The target is large ribosomal subunit protein uL29 from Cyanobacterium.

Target sequence: MAYRSIAEARNLSDEELTAEITSAKQKLFQLRLAQTTGRLEKPHEFKHTRRWVAQLLTIQTERQKGIVRKTTSNIGA

Starting antibody Fv, numbered sequentially along each chain: VH: EVQLVESGGGLVQPGGSLRLSCAASGFDFSRAFIHWVRKAPGKGLEWVARIYTRHNIKRYADSVKGRFTISADTSKNTAYLQMNSLRAEDTAVYYCSRDDLEIANALAYWGQGTLVTVSS VL: DIQMTQSPSSLSASVGDRVTITCRASQDIDDHLAWYQEKPGKAPKLLIYSADELHSGVPSRFSGSRSGTDFTLTISSLQPEDFATYYCQQNDGGGVTFGQGTKVEIK

The predicted pose of the binder on its target:
């Protein structure tokens, strides 16, 4: 199972981003519960979901601060 | 291999209805961005609608709001465009298109299109 | 509602010429701009995404650039297979808009 790309997160509208953050956090909660009760069958799913939540929150923060996605001329720094 | 195959196009009278289908394969349809884009004869590309299948969130061009409905059936890996109250200006080749998971804000994959003709 | 103003509407050029096509967005769209090539009877093909990123399999003679809300597609040395109509496209998360298109004709 490959990690989800931050590019996929950047395709989300503000409405879609809010919905995906809620859904991903709910999934992460269920995975934490499964881990705590010894019922986690796919440990890598927990790691992948944490990373996805982090990527989504990064995009949310960028949009709240008005951070403009870089242009090629600004990448070289 | 990503594939998008449109179907359901045809000849219809003004005021009529058609449903287009976009059969998808080669990617996870349960978390996909699916678009419909059309090209009318002698005109440029026009975006029509988008669905984010994960949350069933839909967006439409102003020209089709209230007349067209985009939807998806993840159990069939198929997106749909229900077109009602069709007008002559809806005559076009309709493409199904999808963003790449590695590419932001661009339509990387396209079907071959299905022709809709609205004529008396 | 974001408008994309593409120019010119058409141009004629010879093989080997440098060709430049521009799009102006009506408001700030960051680098959320893509360029497409369309040939008669075929689906559009993605050339450039994120204003200046070359899509896989696209020849290096194609390039994109951005200055504020002005975006440019450049073909550094026009080839016979490059006659086509070119479109810019923005995606603001709420909807997608294409420019009007530029038809490139080979002399």
């Amino acid at each position: 199972m490959a990690y989800r790309s931050i590019a996929e997160a950047r395709n989300l509208s503000d409405e879609e981003l809010t919905a995906e953050i809620t859904s991903a956090k709910q999934k992460l909660f269920q995975l934490r519960l499964a881990q705590t009760t010894g019922r986690l069958e796919k440990p890598h799913e927990f790691k992948h979901t944490r990373r996805w939540v982090a990527q989504l929150l990064t995009i949310q923060t960028e949009r709240q601060k008005g951070i403009v996605r870089k242009t090629t001329s600004n990448i070289g720094a | 291999e990503v594939q998008l195959v449109e179907s359901g196009g045809g000849l219809v009278q003004p005021g009529g209805s058609l449903r287009l289908s976009c059969a998808a394969s080669g990617f996870d349809f349960s978390r996909a961005f699916i678009h419909w884009v059309r090209k009318a004869p002698g005109k440029g590309l026009e975006w029509v609608a988008r669905i984010y299948t994960r949350h069933n969130i839909k967006r439409y061009a102003d020209s089709v709001k209230g007349r067209f409905t985009i939807s998806a059936d993840t159990s069939k890996n198929t997106a749909y465009l229900q077109m009602n109250s069709l007008r002559a200006e809806d005559t076009a080749v309709y493409y199904c298109s999808r963003d790449d998971l590695e590419i932001a804000n661009a339509l990387a994959y396209w079907g071959q299109g299905t022709l809709v003709t609205v004529s008396s | 509602d974001i408008q994309m103003t593409q120019s010119p509407s058409s141009l004629s050029a010879s093989v080997g010429d440098r060709v430049t096509i521009t799009c102006r967005a009506s408001q700030d769209i960051d680098d959320h701009l893509a360029w497409y090539q369309e040939k008669p009877g075929k689906a559009p093909k993605l050339l450039i995404y994120s204003a200046d990123e070359l899509h896989s399999g696209v020849p290096s003679r194609f390039s994109g650039s951005r200055s504020g809300t002005d975006f440019t597609l450049t073909i550094s040395s026009l080839q016979p297979e490059d006659f086509a109509t070119y479109y810019c496209q923005q995606n603001d998360g709420g909807g997608v808009t294409f420019g009007q298109g530029t038809k490139v004709e080979i002399k």

All structures and outcomes here come from computer prediction, with nothing measured at the bench.

## Candidate 1

VH R31 in CDR-H1 forms a salt bridge with target E8, while VH R50 in CDR-H2 forms one with E16 and hydrogen-bonds to the N11 backbone. What does VH R31H + R50Q do?

Predicted binding is weaker, so the starting design remains the current lead. No reliable pose emerges, but losing two charges that pair with glutamates is a plausible cause.

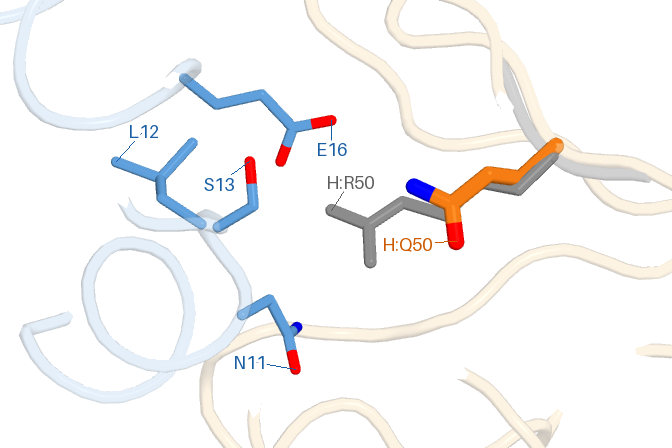
VH R50Q overlaid on the earlier pose near target N11 and E16, with the old side chain gray, the new one orange and target residues blue. Each close-up shows one of several predicted models, with close polar atoms joined by dashes; the description keeps to bonds found in a majority of the models.

## Candidate 2

VH N105 in CDR-H3 makes a backbone hydrogen bond to target N11. How does the longer amide of N105Q fare?

The calculation disfavors it. Its contacts are uncertain, though the extra length may disturb the loop beside N11.

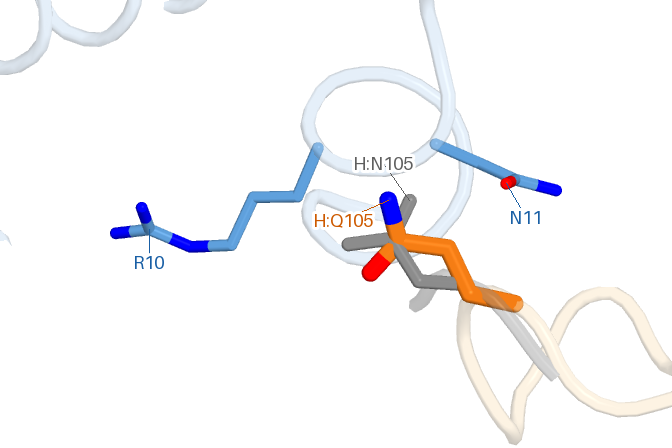
VH N105Q with target R10 and N11.

## Candidate 3

VH Y52 in CDR-H2 rests against target L12 and E16. What follows from Y52E?

This candidate is predicted to bind more weakly. Its placement is unclear, but nearby target E16 and E20 probably repel another negative charge.

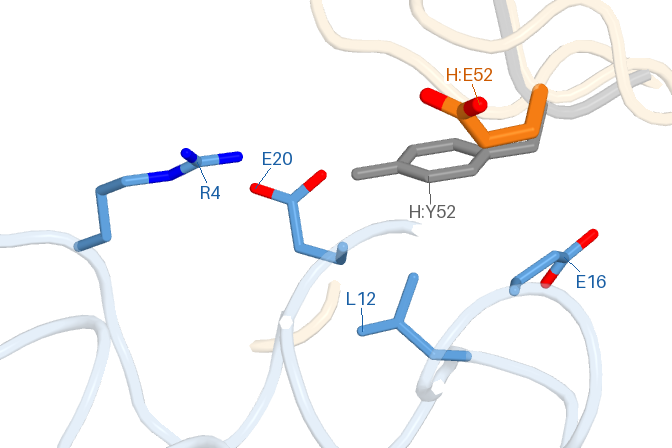
VH Y52E overlaid on the earlier pose near target L12, E16 and E20.

## Candidate 4

In CDR-H2, VH R50 pairs with target E16, while VH R54 pairs with E20 and hydrogen-bonds to S23. What happens with VH R50T + R54S?

Predicted binding weakens, with no dependable pose. Short, neutral side chains cannot make salt bridges, which may explain the result.

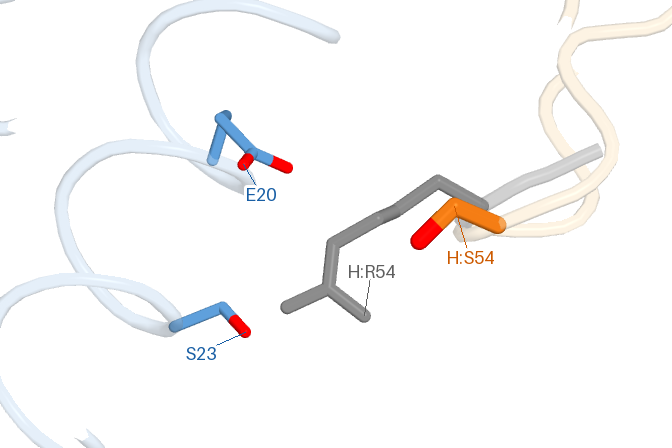
VH R54S overlaid on the earlier pose near target E20 and S23.

## Candidate 5

VH R31 lies near both target R4 and E8, while VL H32 in CDR-L1 has no consistent contact. How does VH R31E + VL H32W compare?

It is disfavored by the calculation, and its geometry is unresolved. Glutamate might attract R4 yet repel E8, and the bulky tryptophan could also matter.

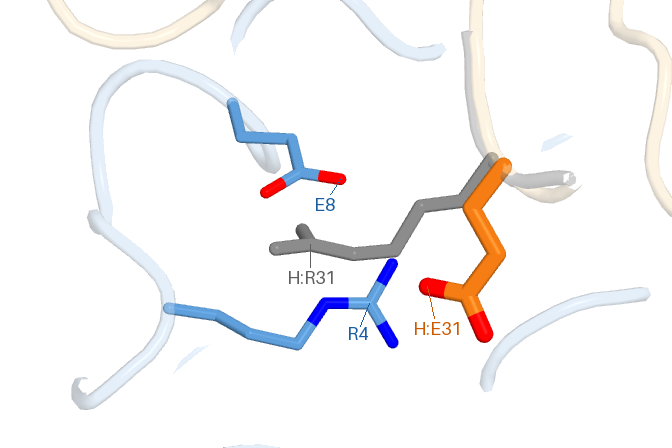
VH R31E overlaid on the earlier pose near target R4 and E8.

## Candidate 6

VH H55 in CDR-H2 touches target A19 and hydrogen-bonds to E20, while VL D31 in CDR-L1 grazes K70. What about VH H55D + VL D31Y?

Weaker binding is predicted. Without a trustworthy pose, repulsion between the new aspartate and target E20 is only a suspicion.

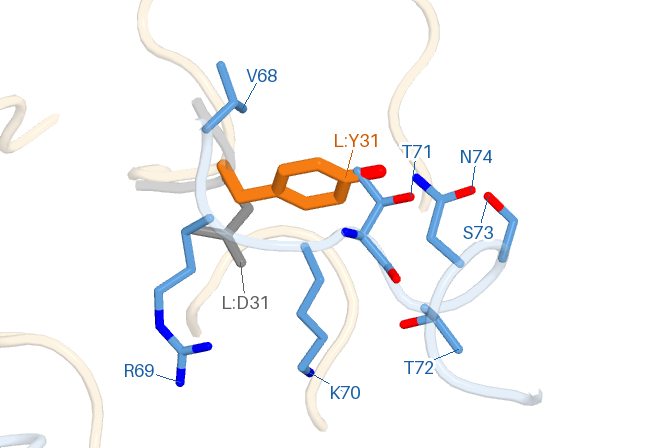
VL D31Y overlaid on the earlier pose near target V68 through N74.

## Candidate 7

VH L101 in CDR-H3 leans on target E8, and VL H32 lacks a regular partner. What does VH L101Y + VL H32D bring?

The pair is predicted to bind more weakly. Its contacts are unsettled, and neither substitution can be singled out.

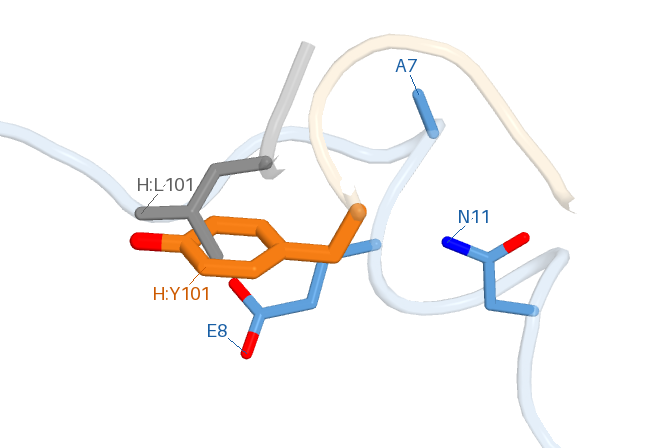
VH L101Y overlaid on the earlier pose near target A7, E8 and N11.

## Candidate 8

VH L101 and N105 meet target E8 and N11, respectively. How does VH L101Y + N105T fare?

The calculation disfavors it and cannot place it reliably. A larger ring and a branched threonine may together reshape CDR-H3.

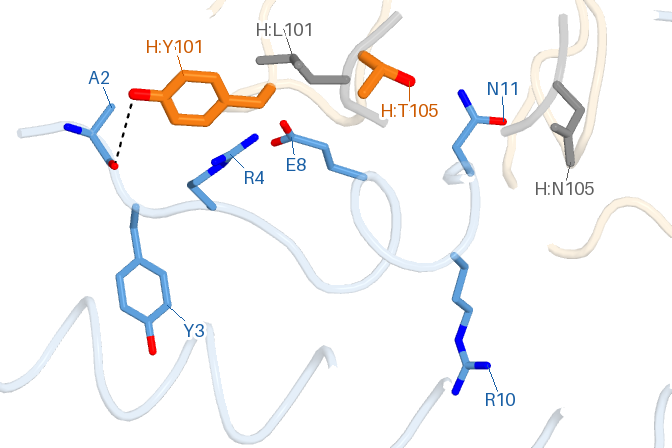
VH L101Y + N105T with target R4, E8, R10 and N11.

## Candidate 9

VH R31 pairs with target E8, while VL E53 in CDR-L2 just brushes K70. What comes of VH R31H + VL E53Y?

Predicted binding is weaker. The pose is uncertain, but a mostly neutral histidine would probably give up the E8 salt bridge.

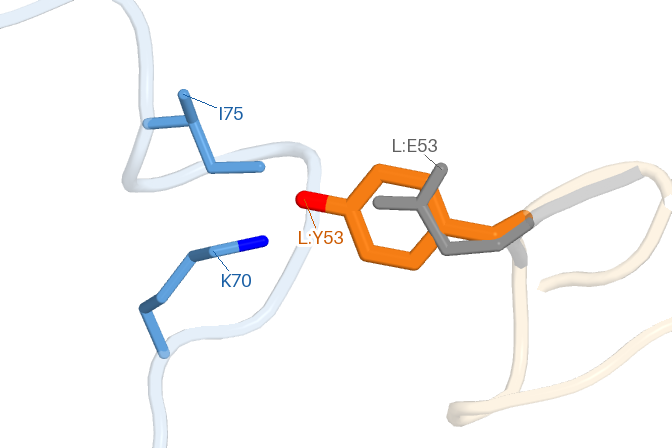
VL E53Y overlaid on the earlier pose near target K70 and I75.

## Candidate 10

VH N105 hydrogen-bonds to target N11, and VL D28 in CDR-L1 scarcely reaches V68. What does VH N105Q + VL D28G do?

It is predicted to bind more weakly, with no clear pose. N105Q is disfavored alone, and the glycine does not rescue it.

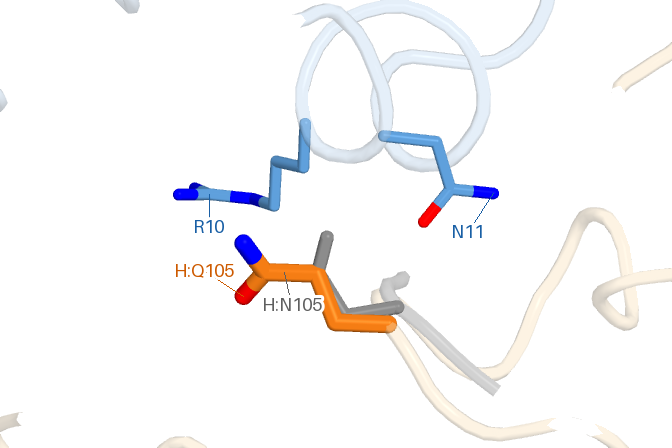
VH N105Q beside target R10 and N11.

## Candidate 11

What if VH N105L puts a nonpolar side chain of similar size at that backbone contact with target N11?

Predicted binding is again weaker, and the contacts are unresolved. With glutamine also disfavored, the loop may need both asparagine's size and its polarity.

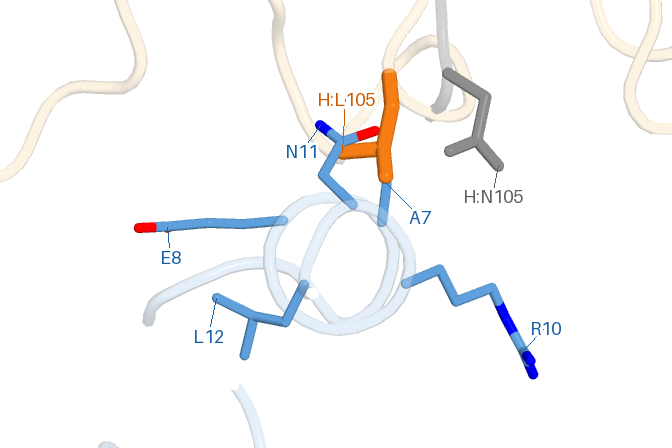
VH N105L overlaid on the earlier pose near target R10, N11 and L12.

## Candidate 12

VH A104 in CDR-H3 sits against target A7, while VL D52 in CDR-L2 has no lasting contact. How does VH A104Y + VL D52L compare?

The calculation disfavors the pair. Tyrosine may crowd A7, though no firm pose supports this.

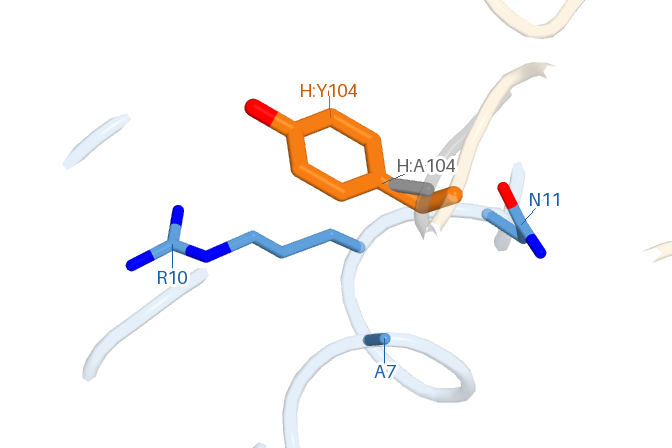
VH A104Y with target A7, R10 and N11.

## Candidate 13

VH R31 and L101 both meet target E8, through charge and packing respectively. What happens with VH R31D + L101F?

Weaker binding is predicted, leaving the starting design as the current lead. The arrangement is uncertain, but aspartate could repel E8.

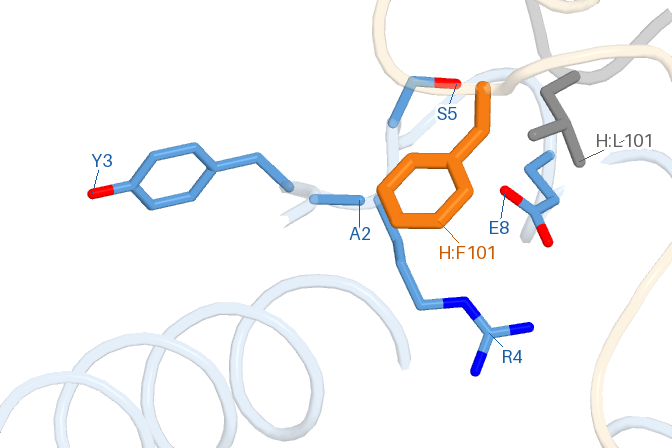
VH L101F with target Y3, R4, S5 and E8.

## Candidate 14

VH Y52 lies against target L12 and E16, and VH H55 against A19 and E20. What does VH Y52F + H55F do?

This pair is disfavored by the calculation, without a settled pose. Both side chains lose their hydrogen-bonding groups, possibly leaving E20 short of partners.

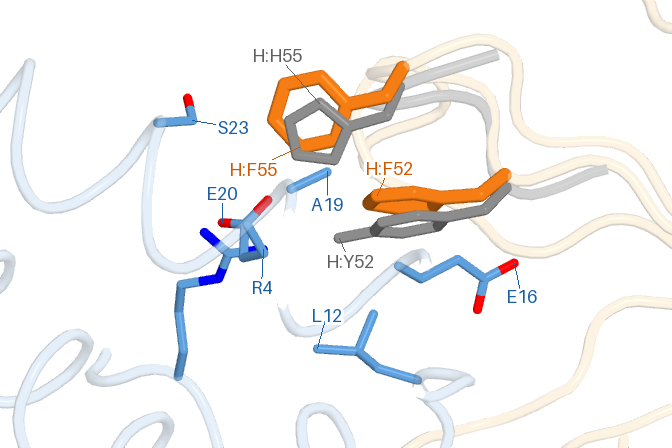
VH Y52F + H55F overlaid on the earlier pose near target L12, E16, A19 and E20.

## Candidate 15

VH H55 hydrogen-bonds to target E20, and VH L101 touches E8. How does VH H55L + L101F fare?

Predicted binding is stronger, and both substitutions enter the current lead. VH L55 still rests on A19 and E20, while VH Y52 takes over hydrogen bonding to E20. VH F101 spreads across target A7, E8 and N11, although VL D30 loses its hydrogen bond to target R69. Broader packing may explain the gain, but neither substitution is tested alone.

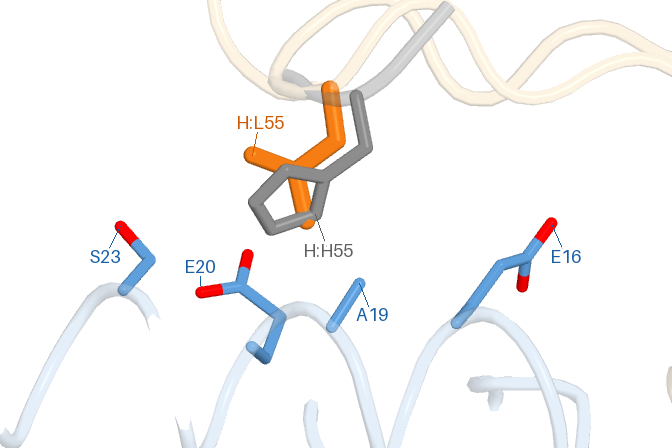
VH H55L with target E16, A19, E20 and S23.

## Candidate 16

VL G93 in CDR-L3 only skims target N11, S13 and E16. What follows from G93R?

It is predicted to bind more tightly and becomes the current lead. The pose shifts, and the arginine forms a salt bridge with target D14, hydrogen-bonds to the R63 backbone and lies against R63 and I67. These contacts apparently outweigh its closeness to positive target R63 and K70.

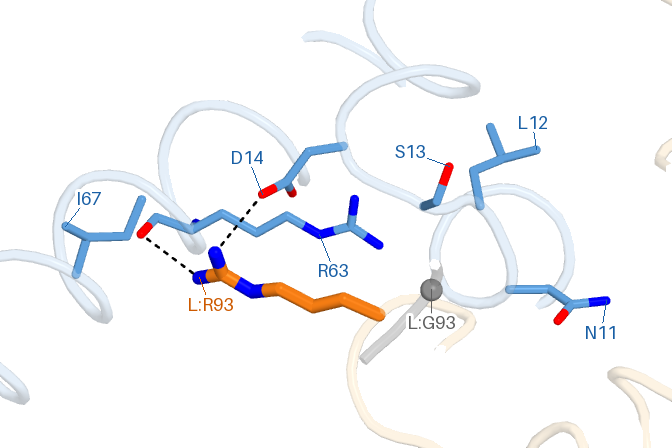
VL G93R with target D14, R63 and I67.

## Candidate 17

VH Y52 now touches target L12, E16 and E20, hydrogen-bonding to the last. What does Y52K do?

Predicted binding is about the same, so the current lead keeps tyrosine. In a shifted pose, lysine retains the L12 and E16 contacts but not E20. Its positive charge may compensate on this acidic surface, where glutamate was disfavored.

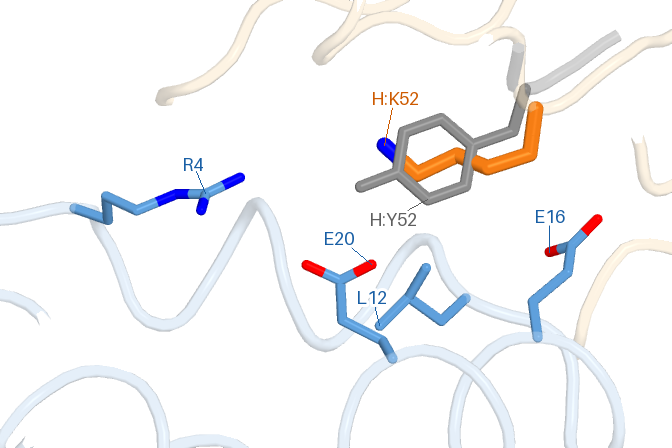
VH Y52K with target L12, E16 and E20.

## Candidate 18

VH F33 in CDR-H1 covers target N11 and L12, while VL R93 pairs with D14 near R63 and K70. What comes of VH F33T + VL R93E?

Predicted binding is far stronger, and both substitutions are kept. VH T33 has no consistent contact, and VL E93 rests on target R63 while sitting near negative D14. VH D100 and F101 gain backbone hydrogen bonds to target N11 and S5, respectively, while VH D99 and N105 each lose a hydrogen bond to N11. The smaller threonine may let CDR-H3 resettle, and glutamate may suit R63, but the contacts do not fully explain so large a gain.

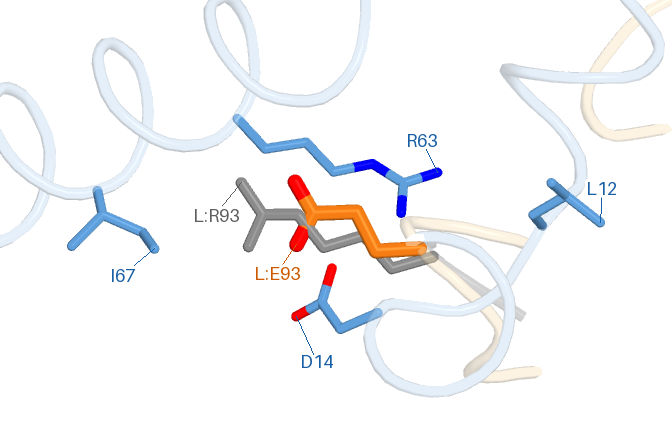
VL R93E with target D14, R63 and I67.

## What the predictions favor

The best design is candidate 18, carrying VH F33T + H55L + L101F and VL G93E, and it is predicted to bind far more tightly than the start.

Final sequence: VH: EVQLVESGGGLVQPGGSLRLSCAASGFDFSRATIHWVRKAPGKGLEWVARIYTRLNIKRYADSVKGRFTISADTSKNTAYLQMNSLRAEDTAVYYCSRDDFEIANALAYWGQGTLVTVSS VL: DIQMTQSPSSLSASVGDRVTITCRASQDIDDHLAWYQEKPGKAPKLLIYSADELHSGVPSRFSGSRSGTDFTLTISSLQPEDFATYYCQQNDEGGVTFGQGTKVEIK

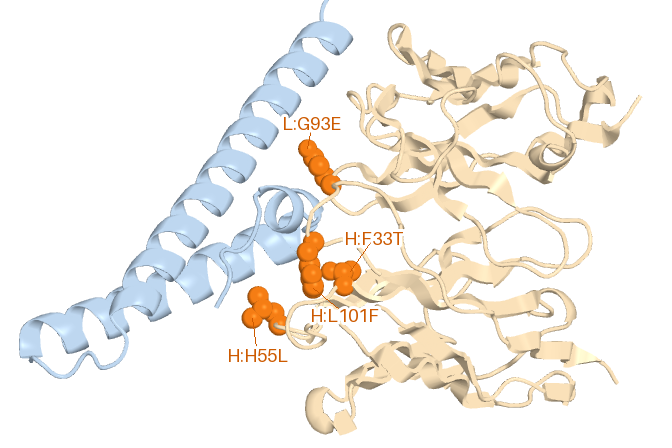
The final complex, with the target pale blue, the binder pale orange and side chains that differ from the start as orange spheres.

The predictions favor arginines at VH 31, 50 and 54, facing target E8, E16 and E20. Beside them, tyrosine or lysine suits VH 52, and aliphatic VH L55 and I57 lie along the target's acidic helix. CDR-H3 holds target N11 through backbone hydrogen bonds, with phenylalanine at VH 101, a small residue at 104 and asparagine at 105. A long side chain reaching target R63 is favored at VL 93, best of all glutamate together with VH T33.

The calculations argue most directly against glutamate at VH 52 and against replacing VH N105. Removing those arginines, placing acids at VH 31 or 55, or putting tyrosine at VH 101 or 104 also looks unfavorable, though that evidence comes only from paired substitutions.